A binder for this site on an HxlR-family transcriptional regulator from a Lokiarchaeota archaeon had to cover a largely nonpolar helical surface while accommodating the charged and polar groups around it. The starting design was a helical minibinder of 85 residues. All structures and changes in binding described here came from computation, not from experiment.

Target sequence: MVQTPSQAKKRDQPQDTSQETPLHWHCVKHSNAATCDSDCSFHELLGLFSKTHALPIVRQLLLTEKLRFNELLEKVGGSPKTLTSRLRDLEQFGLITRAVFNEVPIRVEYSLTTPGKELEDLFERMAIWIRKWRTKSSQ

Starting binder: SMTKEDVMLLLTLFMYYLMENGGNSDKVMKALMKMLEAVESGSLSAESFKEEMEELLEDFSPEMQKKYRKLMENMKKSMSDFMNQ

Predicted structure:
């Protein structure tokens, strides 16, 4: 039996690219992973999620479409300074948006961007993957 | 605060990152399974997390070790409330 050439995709991810949308959370100007330096983008995402409150903030905004700062502070905990810093990081990364309403007093709301909402599917797929590995290790 | 599922997700992301950057697949997956079992049983501690990570990092260059240690310390801090319950 002779070896057949590899025809398998290296990644099981769909080839439909959300990068056709101009406001995606990672490389705004890049249309493929090679141009974007995939290590840089994934390292930055992992760096963000490794920081205190980052994942809890995203999870709360997946559960509740819009939250004010005090509501996030109550649900997530921690200090106001740390929460403010993390919200800024998430906004700069493109996962959340901050809306300011010119009222008295001024109202500020946080919500997920379209790329931020797409993380829900990623989290679900990873939860499924973890469950499969746990089943294999317990056998 | 982080849920059990958040902690497991973060650990999985980090292990995937190590494998993408030249980590030994068998070694990384063994460490991941050990830590996921510890999360489920409520036995994951800052000490056990550090012990598993230090063993994995030994195989990487000093530059990569420095980078991964920074991520590891952030992860330890972010998971601290979960590990103290």

The binder's helix 1 lay along the site, flanked by helices 2 and 4. Each mutant was made from the running best, initially the starting design, and compared with it. Residues belong to the binder unless marked as the target's.

## Mutant 1: T12P, L18A

T12 in helix 1 rested against the target's M126, W129 and I130, while L18 had no consistent partner on the target. The pair was predicted to destabilize the complex severely, and no reliable binding arrangement emerged. Proline lacks the backbone NH that a helix needs, making it the likelier cause, though L18A may have contributed.

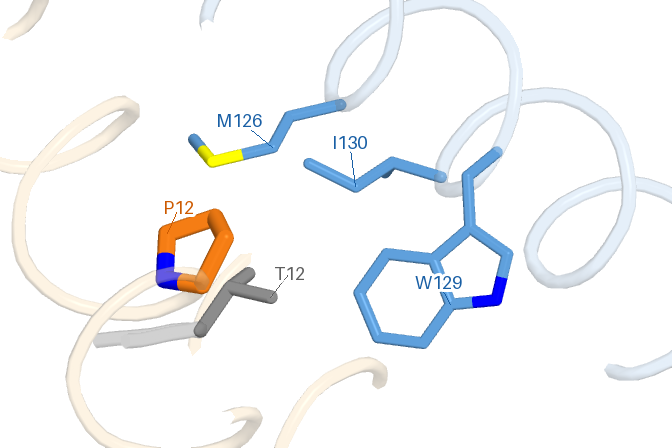
T12P beside the target's M126, W129 and I130, with the old side chain gray, the new one orange and target residues blue. Dashes in these pictures mark polar contacts in a single prediction; some don't hold up in repeat predictions, and the text doesn't count them.

## Mutant 2: M8E, F14Y, Y16E, K67Q

In helix 1, M8 grazed the target's I130 and R134, F14 met its L46, and Y16 its F42. K67 in helix 4 leaned on the target's H43. Predicted stability was essentially unchanged, and the mutations were dropped. E8 and Y14 kept the old contacts, E16 shifted to the target's W129, and Q67 added a hydrogen bond to its H43. These positions seemed to accept polar groups, although gains and losses could have cancelled.

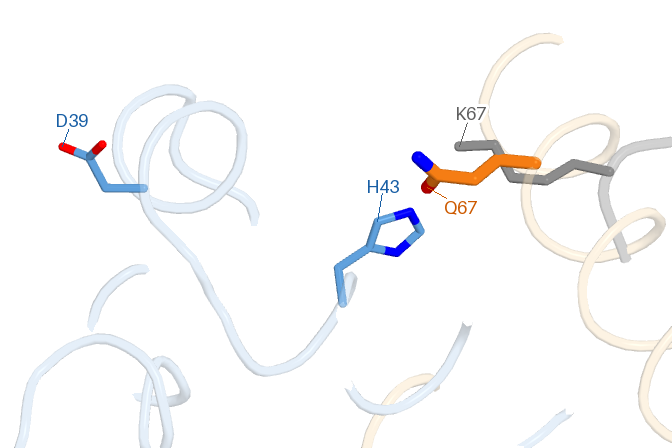
K67Q with the target's D39 and H43.

## Mutant 3: E40D

E40 in helix 2 lay against the target's R134 and formed a salt bridge with it. Shortening it left the complex about as stable in the prediction, so the running best stood. D40 kept both interactions, suggesting that either acid could reach the arginine.

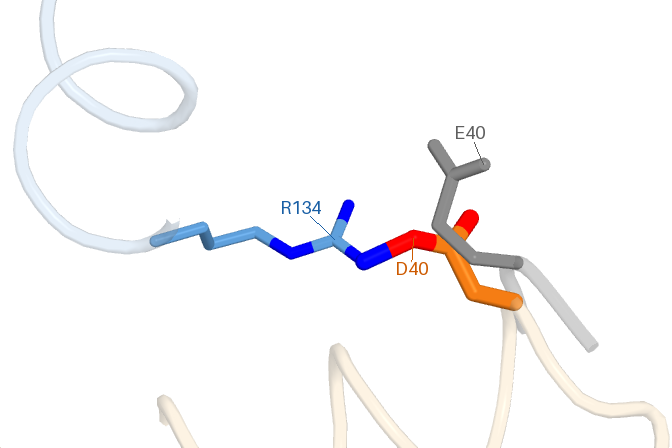
E40D next to the target's R134.

## Mutant 4: Y16K, L36I, E37W, M75F

Y16 touched the target's F42, L36 in helix 2 its I130, and M75 in helix 4 its S50; E37 had no regular partner. Together the mutations were predicted to destabilize the complex. The binder could not be placed with confidence, so contacts offered no explanation and no single mutation could be blamed.

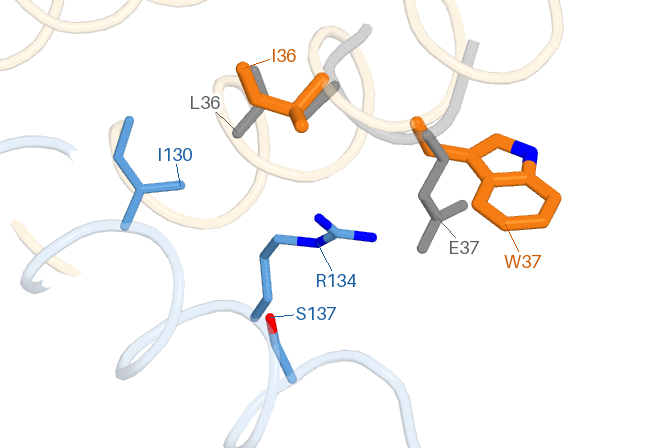
L36I and E37W near the target's I130, R134 and S137.

## Mutant 5: D6Q, S78L

D6 in helix 1 formed a salt bridge with the target's R59, and S78 in helix 4 hydrogen-bonded to the backbone of its S50. A large destabilization was predicted, with no dependable model of the complex. Glutamine lacks the charge and leucine the hydroxyl, so losing either polar anchor, or both, could have been responsible.

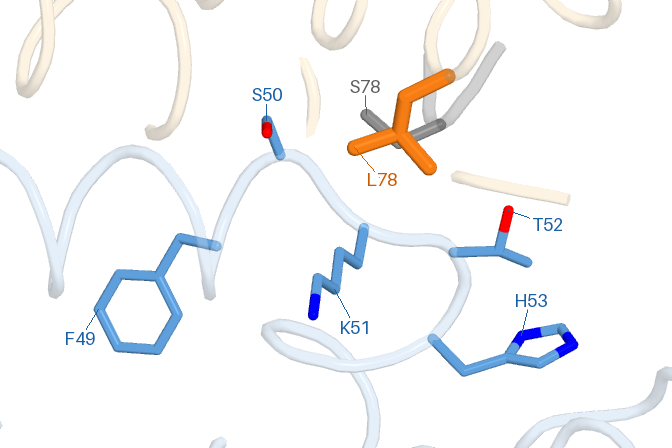
S78L beside the target's F49, S50, K51, T52 and H53.

## Mutant 6: L71Y

L71 in helix 4 sat against the target's H43 and L46. Tyrosine here was predicted to destabilize the complex. It reached the target's G47 and hydrogen-bonded to its H43, but at the far end S1 lost a backbone hydrogen bond to the target's V76, and D6 fitted less closely against its R59. The larger ring may have shifted the binder, costing more than it gained locally.

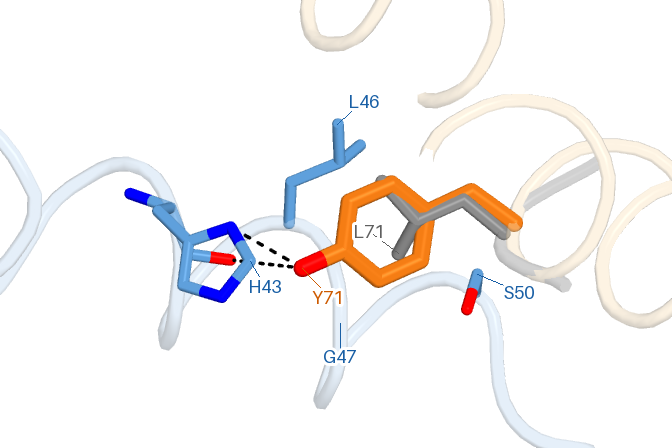
L71Y among the target's H43, L46, G47 and S50.

## Mutant 7: F14W, L71I

F14 and L71 both contacted the target's L46, and L71 also met its H43. This mutant, too, was predicted to form a less stable complex. W14 and I71 kept the same partners, so the contacts did not explain the loss. A bulkier ring or a branch next to the backbone may have fitted less comfortably.

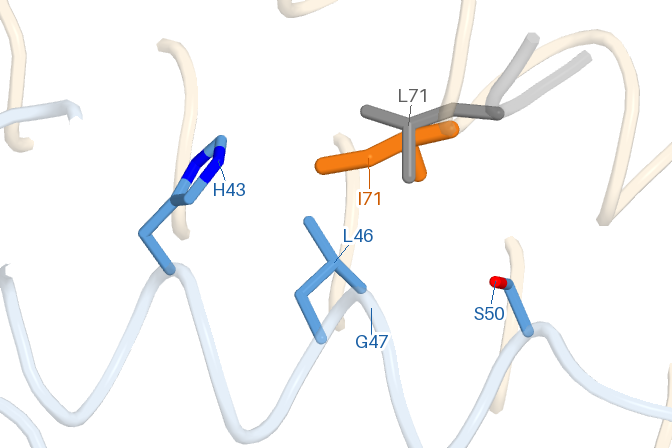
L71I with the target's H43, L46, G47 and S50.

## Mutant 8: E20K

E20 in helix 1 made no lasting contact with the target. Reversing its charge was predicted to stabilize the complex, and the mutant became the running best. K20 only brushed the target's S38 and D39. The benefit was probably electrostatic, since a positive charge had replaced a negative one near an aspartate.

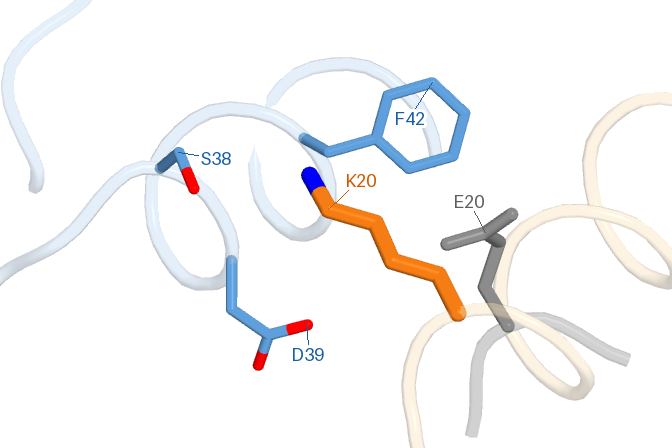
E20K near the target's S38, D39 and F42.

## Mutant 9: K67R

K67 lay against the target's H43. Arginine preserved the charge but was predicted to destabilize the complex. R67 hardly reached that histidine, while D6 loosened against the target's R59 and M33 left its W133. The broad guanidinium group perhaps fitted less well than the slimmer lysine or glutamine.

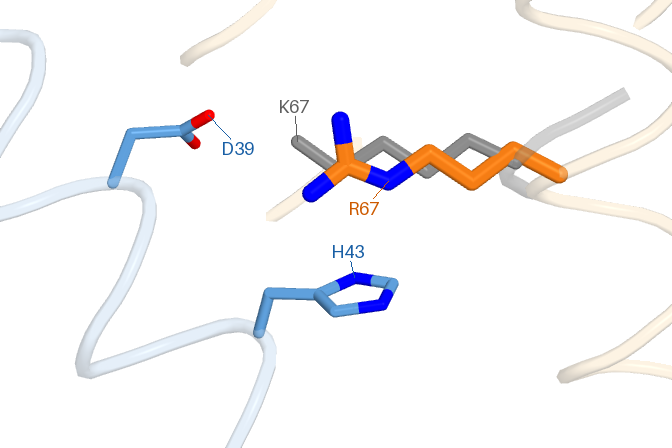
K67R with the target's D39 and H43.

## Mutant 10: L13V, K67T

L13, in the middle of helix 1, contacted the target's F42 and M126, and K67 its H43. The prediction was a sharply destabilized complex. V13 kept its partners, but T67 only skimmed the histidine. Both replacements are shorter and β-branched, so they may have left gaps or weakened their helices; their effects could not be separated.

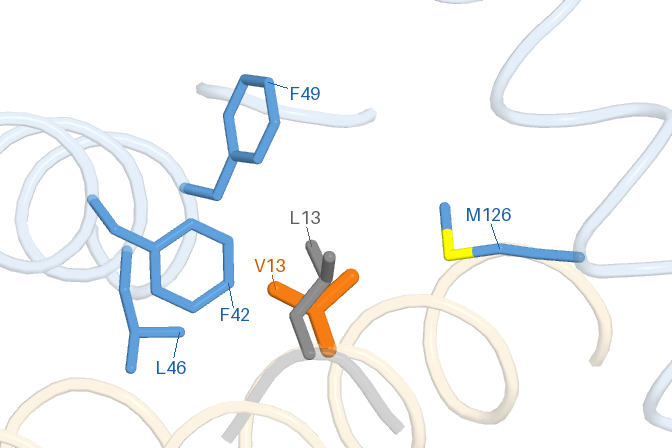
L13V among the target's F42, L46, F49 and M126.

## Mutant 11: M8F, Y17F, E37Y, K77R

Y17 in helix 1 lay against the target's F42, H43 and L46 and hydrogen-bonded to that histidine. M8 touched the target's I130, E37 grazed its S137 and S138, and K77 its T52. The combination was predicted to destabilize the complex. F17 kept the ring contacts without the hydrogen bond, F8 and R77 made only glancing contact, and Y37 made none consistently. L36 and M75 also lost their target partners. The missing hydroxyl was one plausible cause among several.

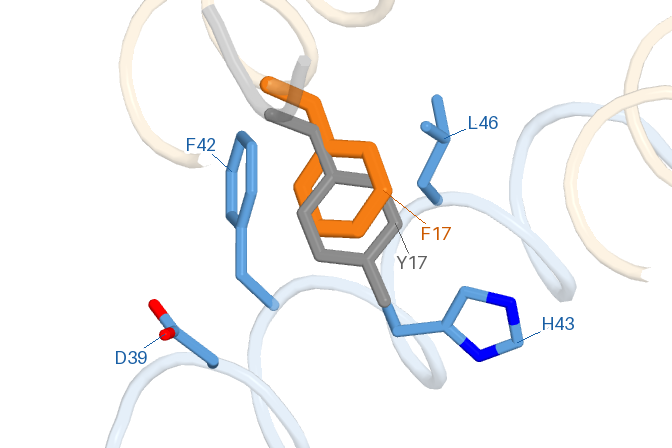
Y17F beside the target's D39, F42, H43 and L46.

## Mutant 12: S78H

S78 donated a hydrogen bond to the backbone of the target's S50. Histidine was predicted to destabilize the complex greatly. H78 kept that bond, added hydrogen bonds to the target's T52 and pressed against its S50–T52 stretch. However, L13 left the target's F42, F14 left its L46, and D6 loosened against its R59. A large residue here probably levered helix 1 away, which would also fit the result for the mutant carrying S78L.

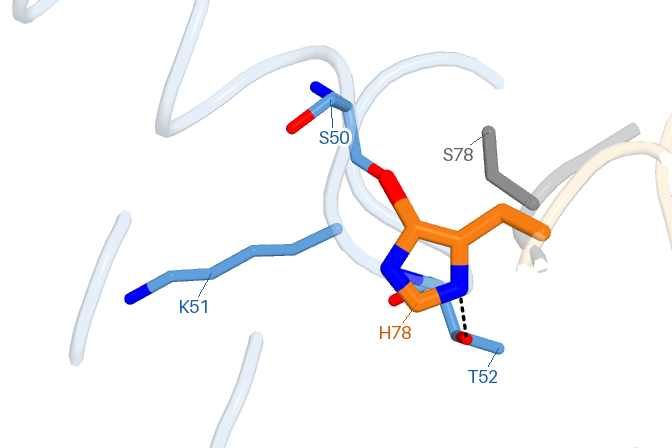
S78H against the target's S50, K51 and T52.

## Mutant 13: L9M

L9 in helix 1 nestled among the target's L55, F123 and M126. Methionine made no appreciable difference to predicted stability and was not kept. M9 retained the target's F123 and M126 but lost its L55, suggesting that the pocket tolerated another nonpolar side chain of similar size.

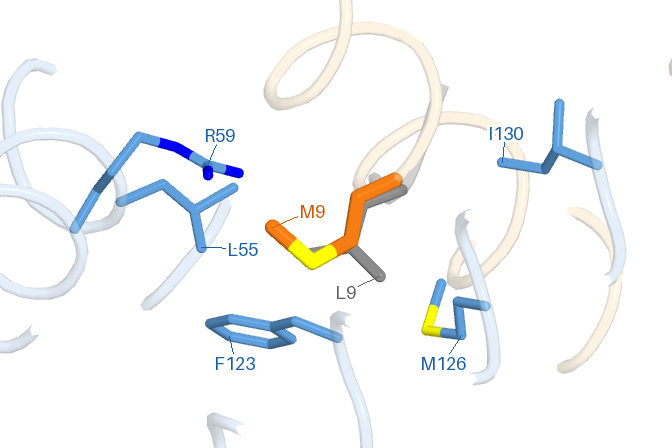
L9M with the target's L55, R59, F123, M126 and I130.

## Mutant 14: T3W, L13W

T3 in the N-terminal loop touched the target's R59, and L13 its F42 and M126. The two tryptophans were predicted to destabilize the complex strongly. W3 found no stable partner, and W13 traded the target's F42 for its L45, L46 and F49 while keeping its M126. M2 came off the target's P56 and L36 off its I130. The indole at 13 may have been too large to let the binder settle, although W3 could share the blame.

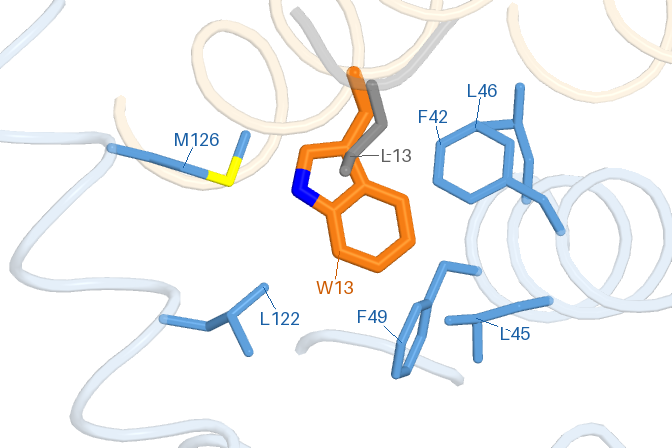
L13W among the target's F42, L45, L46, F49, L122 and M126.

## Mutant 15: Y16I, E40D

Y16 rested on the target's F42, and E40 paired with its R134. These mutations were predicted to stabilize the complex, and both joined E20K in the running best. I16 kept the phenylalanine contact and D40 the salt bridge. The target's R134 also gained a salt bridge from E37 and a contact with L36. E40D alone had been neutral in an earlier background, which hinted at a role for the compact isoleucine, but the two may have acted together.

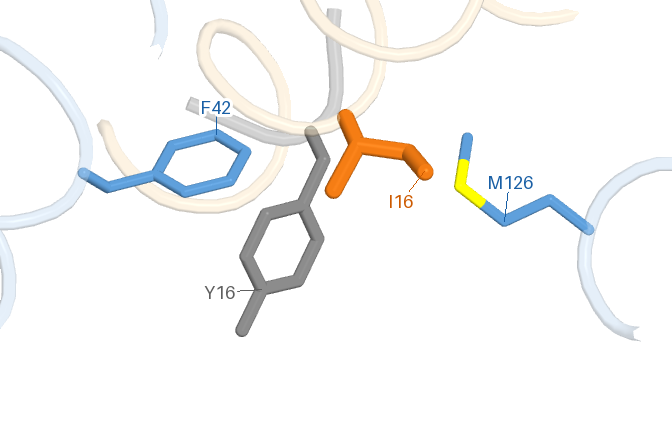
Y16I with the target's F42 and M126.

## Mutant 16: T3I, L9D, K67R, L71K

T3 grazed the target's R59, and L9 sat among its L55, F123 and M126. K67 and L71 met the target's H43, with L71 also touching its L46. The set was predicted to destabilize the complex heavily, and no credible binding arrangement was found. Charges at the nonpolar contacts of 9 and 71 would likely be costly to bury, and K67R had already been unfavorable alone.

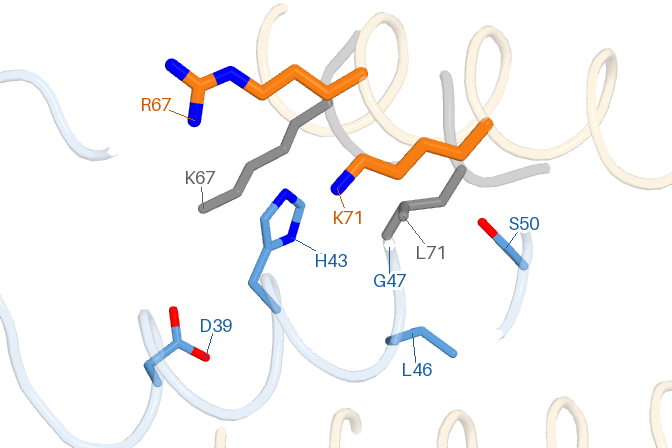
L71K and K67R laid onto the running best's pose, near the target's D39, H43, L46, G47 and S50.

## Mutant 17: T3N, L9F, L13M, E55D

L9 contacted the target's L55, F123 and M126, and L13 its F42, F49 and M126. T3 lightly touched the target's R59, while E55 in helix 3 had no consistent target contact. The mutant was predicted to stabilize the complex and became the running best, with all four mutations retained.

F9 kept the leucine's partners and added the target's F49 and L122. M13 gave up the target's M126 but gained its L45 and L46. N3 settled against the target's R59, and D55 still made no contact. An aromatic ring beside a flexible methionine plausibly filled the nonpolar surface better, though no mutation was isolated.

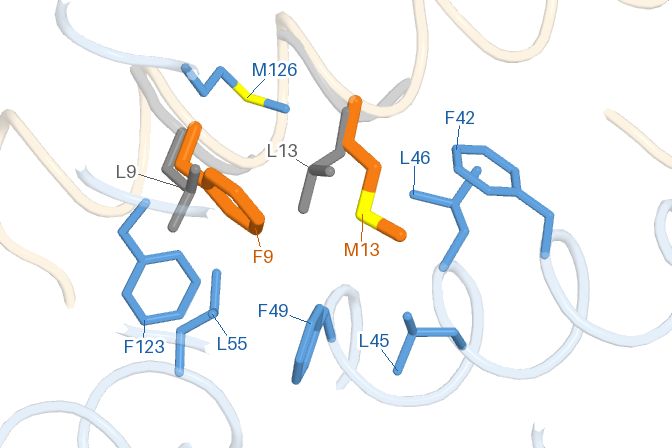
L13M and L9F among the target's F42, L45, L46, F49, L55, F123 and M126.

## Mutant 18: L36P

L36 in helix 2 lay against the target's I130 and R134. With proline there, the complex was predicted to be far less stable. P36 kept only the arginine contact, while M29 lost the target's W129 and M33 its R134. Proline probably distorted the helix as well as removing leucine's nonpolar reach.

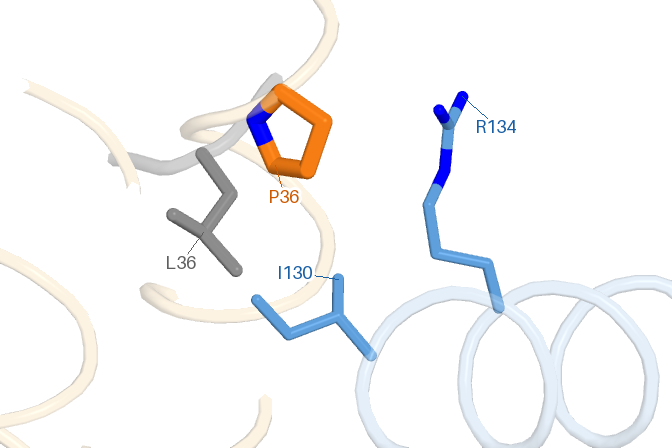
L36P beside the target's I130 and R134.

## Mutant 19: N21R, E37K

N21 in helix 1 hydrogen-bonded to the target's D39, and E37 formed a salt bridge with its R134. The pair was predicted to destabilize the complex. R21 and K20 both formed salt bridges with the target's D39, but K37 had no partner, and M29 and M33 lost contact with the target's W133 and R134, respectively. Placing a positive charge near the arginine may have outweighed the new salt bridges.

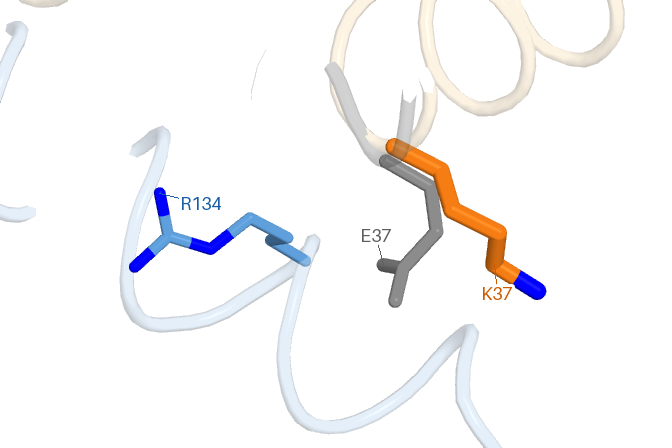
E37K near the target's R134.

## The final design

Mutant 17 was the best overall, carrying T3N, L9F, L13M, Y16I, E20K, E40D and E55D. Its interface was modelled with confidence, and its complex was predicted to be far more stable than the starting one.

Final binder: SMNKEDVMFLLTMFMIYLMKNGGNSDKVMKALMKMLEAVDSGSLSAESFKEEMEDLLEDFSPEMQKKYRKLMENMKKSMSDFMNQ

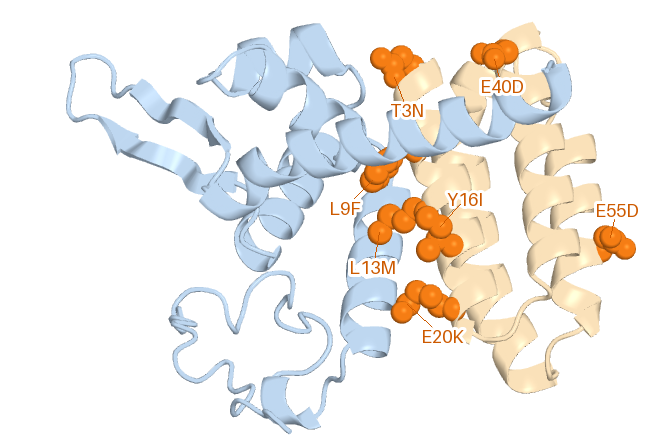
The whole final complex, with the target pale blue, the binder pale orange and the side chains that differ from the start as orange spheres.

## What this target wants

The predictions favored a nonpolar core on helix 1: phenylalanine at 9 against the target's F49, L55, L122, F123 and M126, and methionine at 13 against its F42, L45, L46 and F49. L10, T12, F14 and Y17 completed that face, with isoleucine at 16 alongside. On the flanks, M29, L32, M33 and L36 covered the target's W129, I130 and W133, while K67 and L71 met its H43.

At the rim, the favored designs complemented the target's charges, with aspartate at 6 for its R59, acids at 37 and 40 for its R134, and lysine at 20 near its D39. They also kept hydrogen-bonding side chains at 17 and 21 and a small serine at 78.

The predictions most directly disfavored proline at 36, histidine at 78, tyrosine at 71 and arginine at 67. Combined mutants also cautioned against proline at 12, charges at 9 or 71, valine or tryptophan at 13, and lysine at 37. Extra local contacts were not enough to improve predicted binding when the rest of the interface loosened.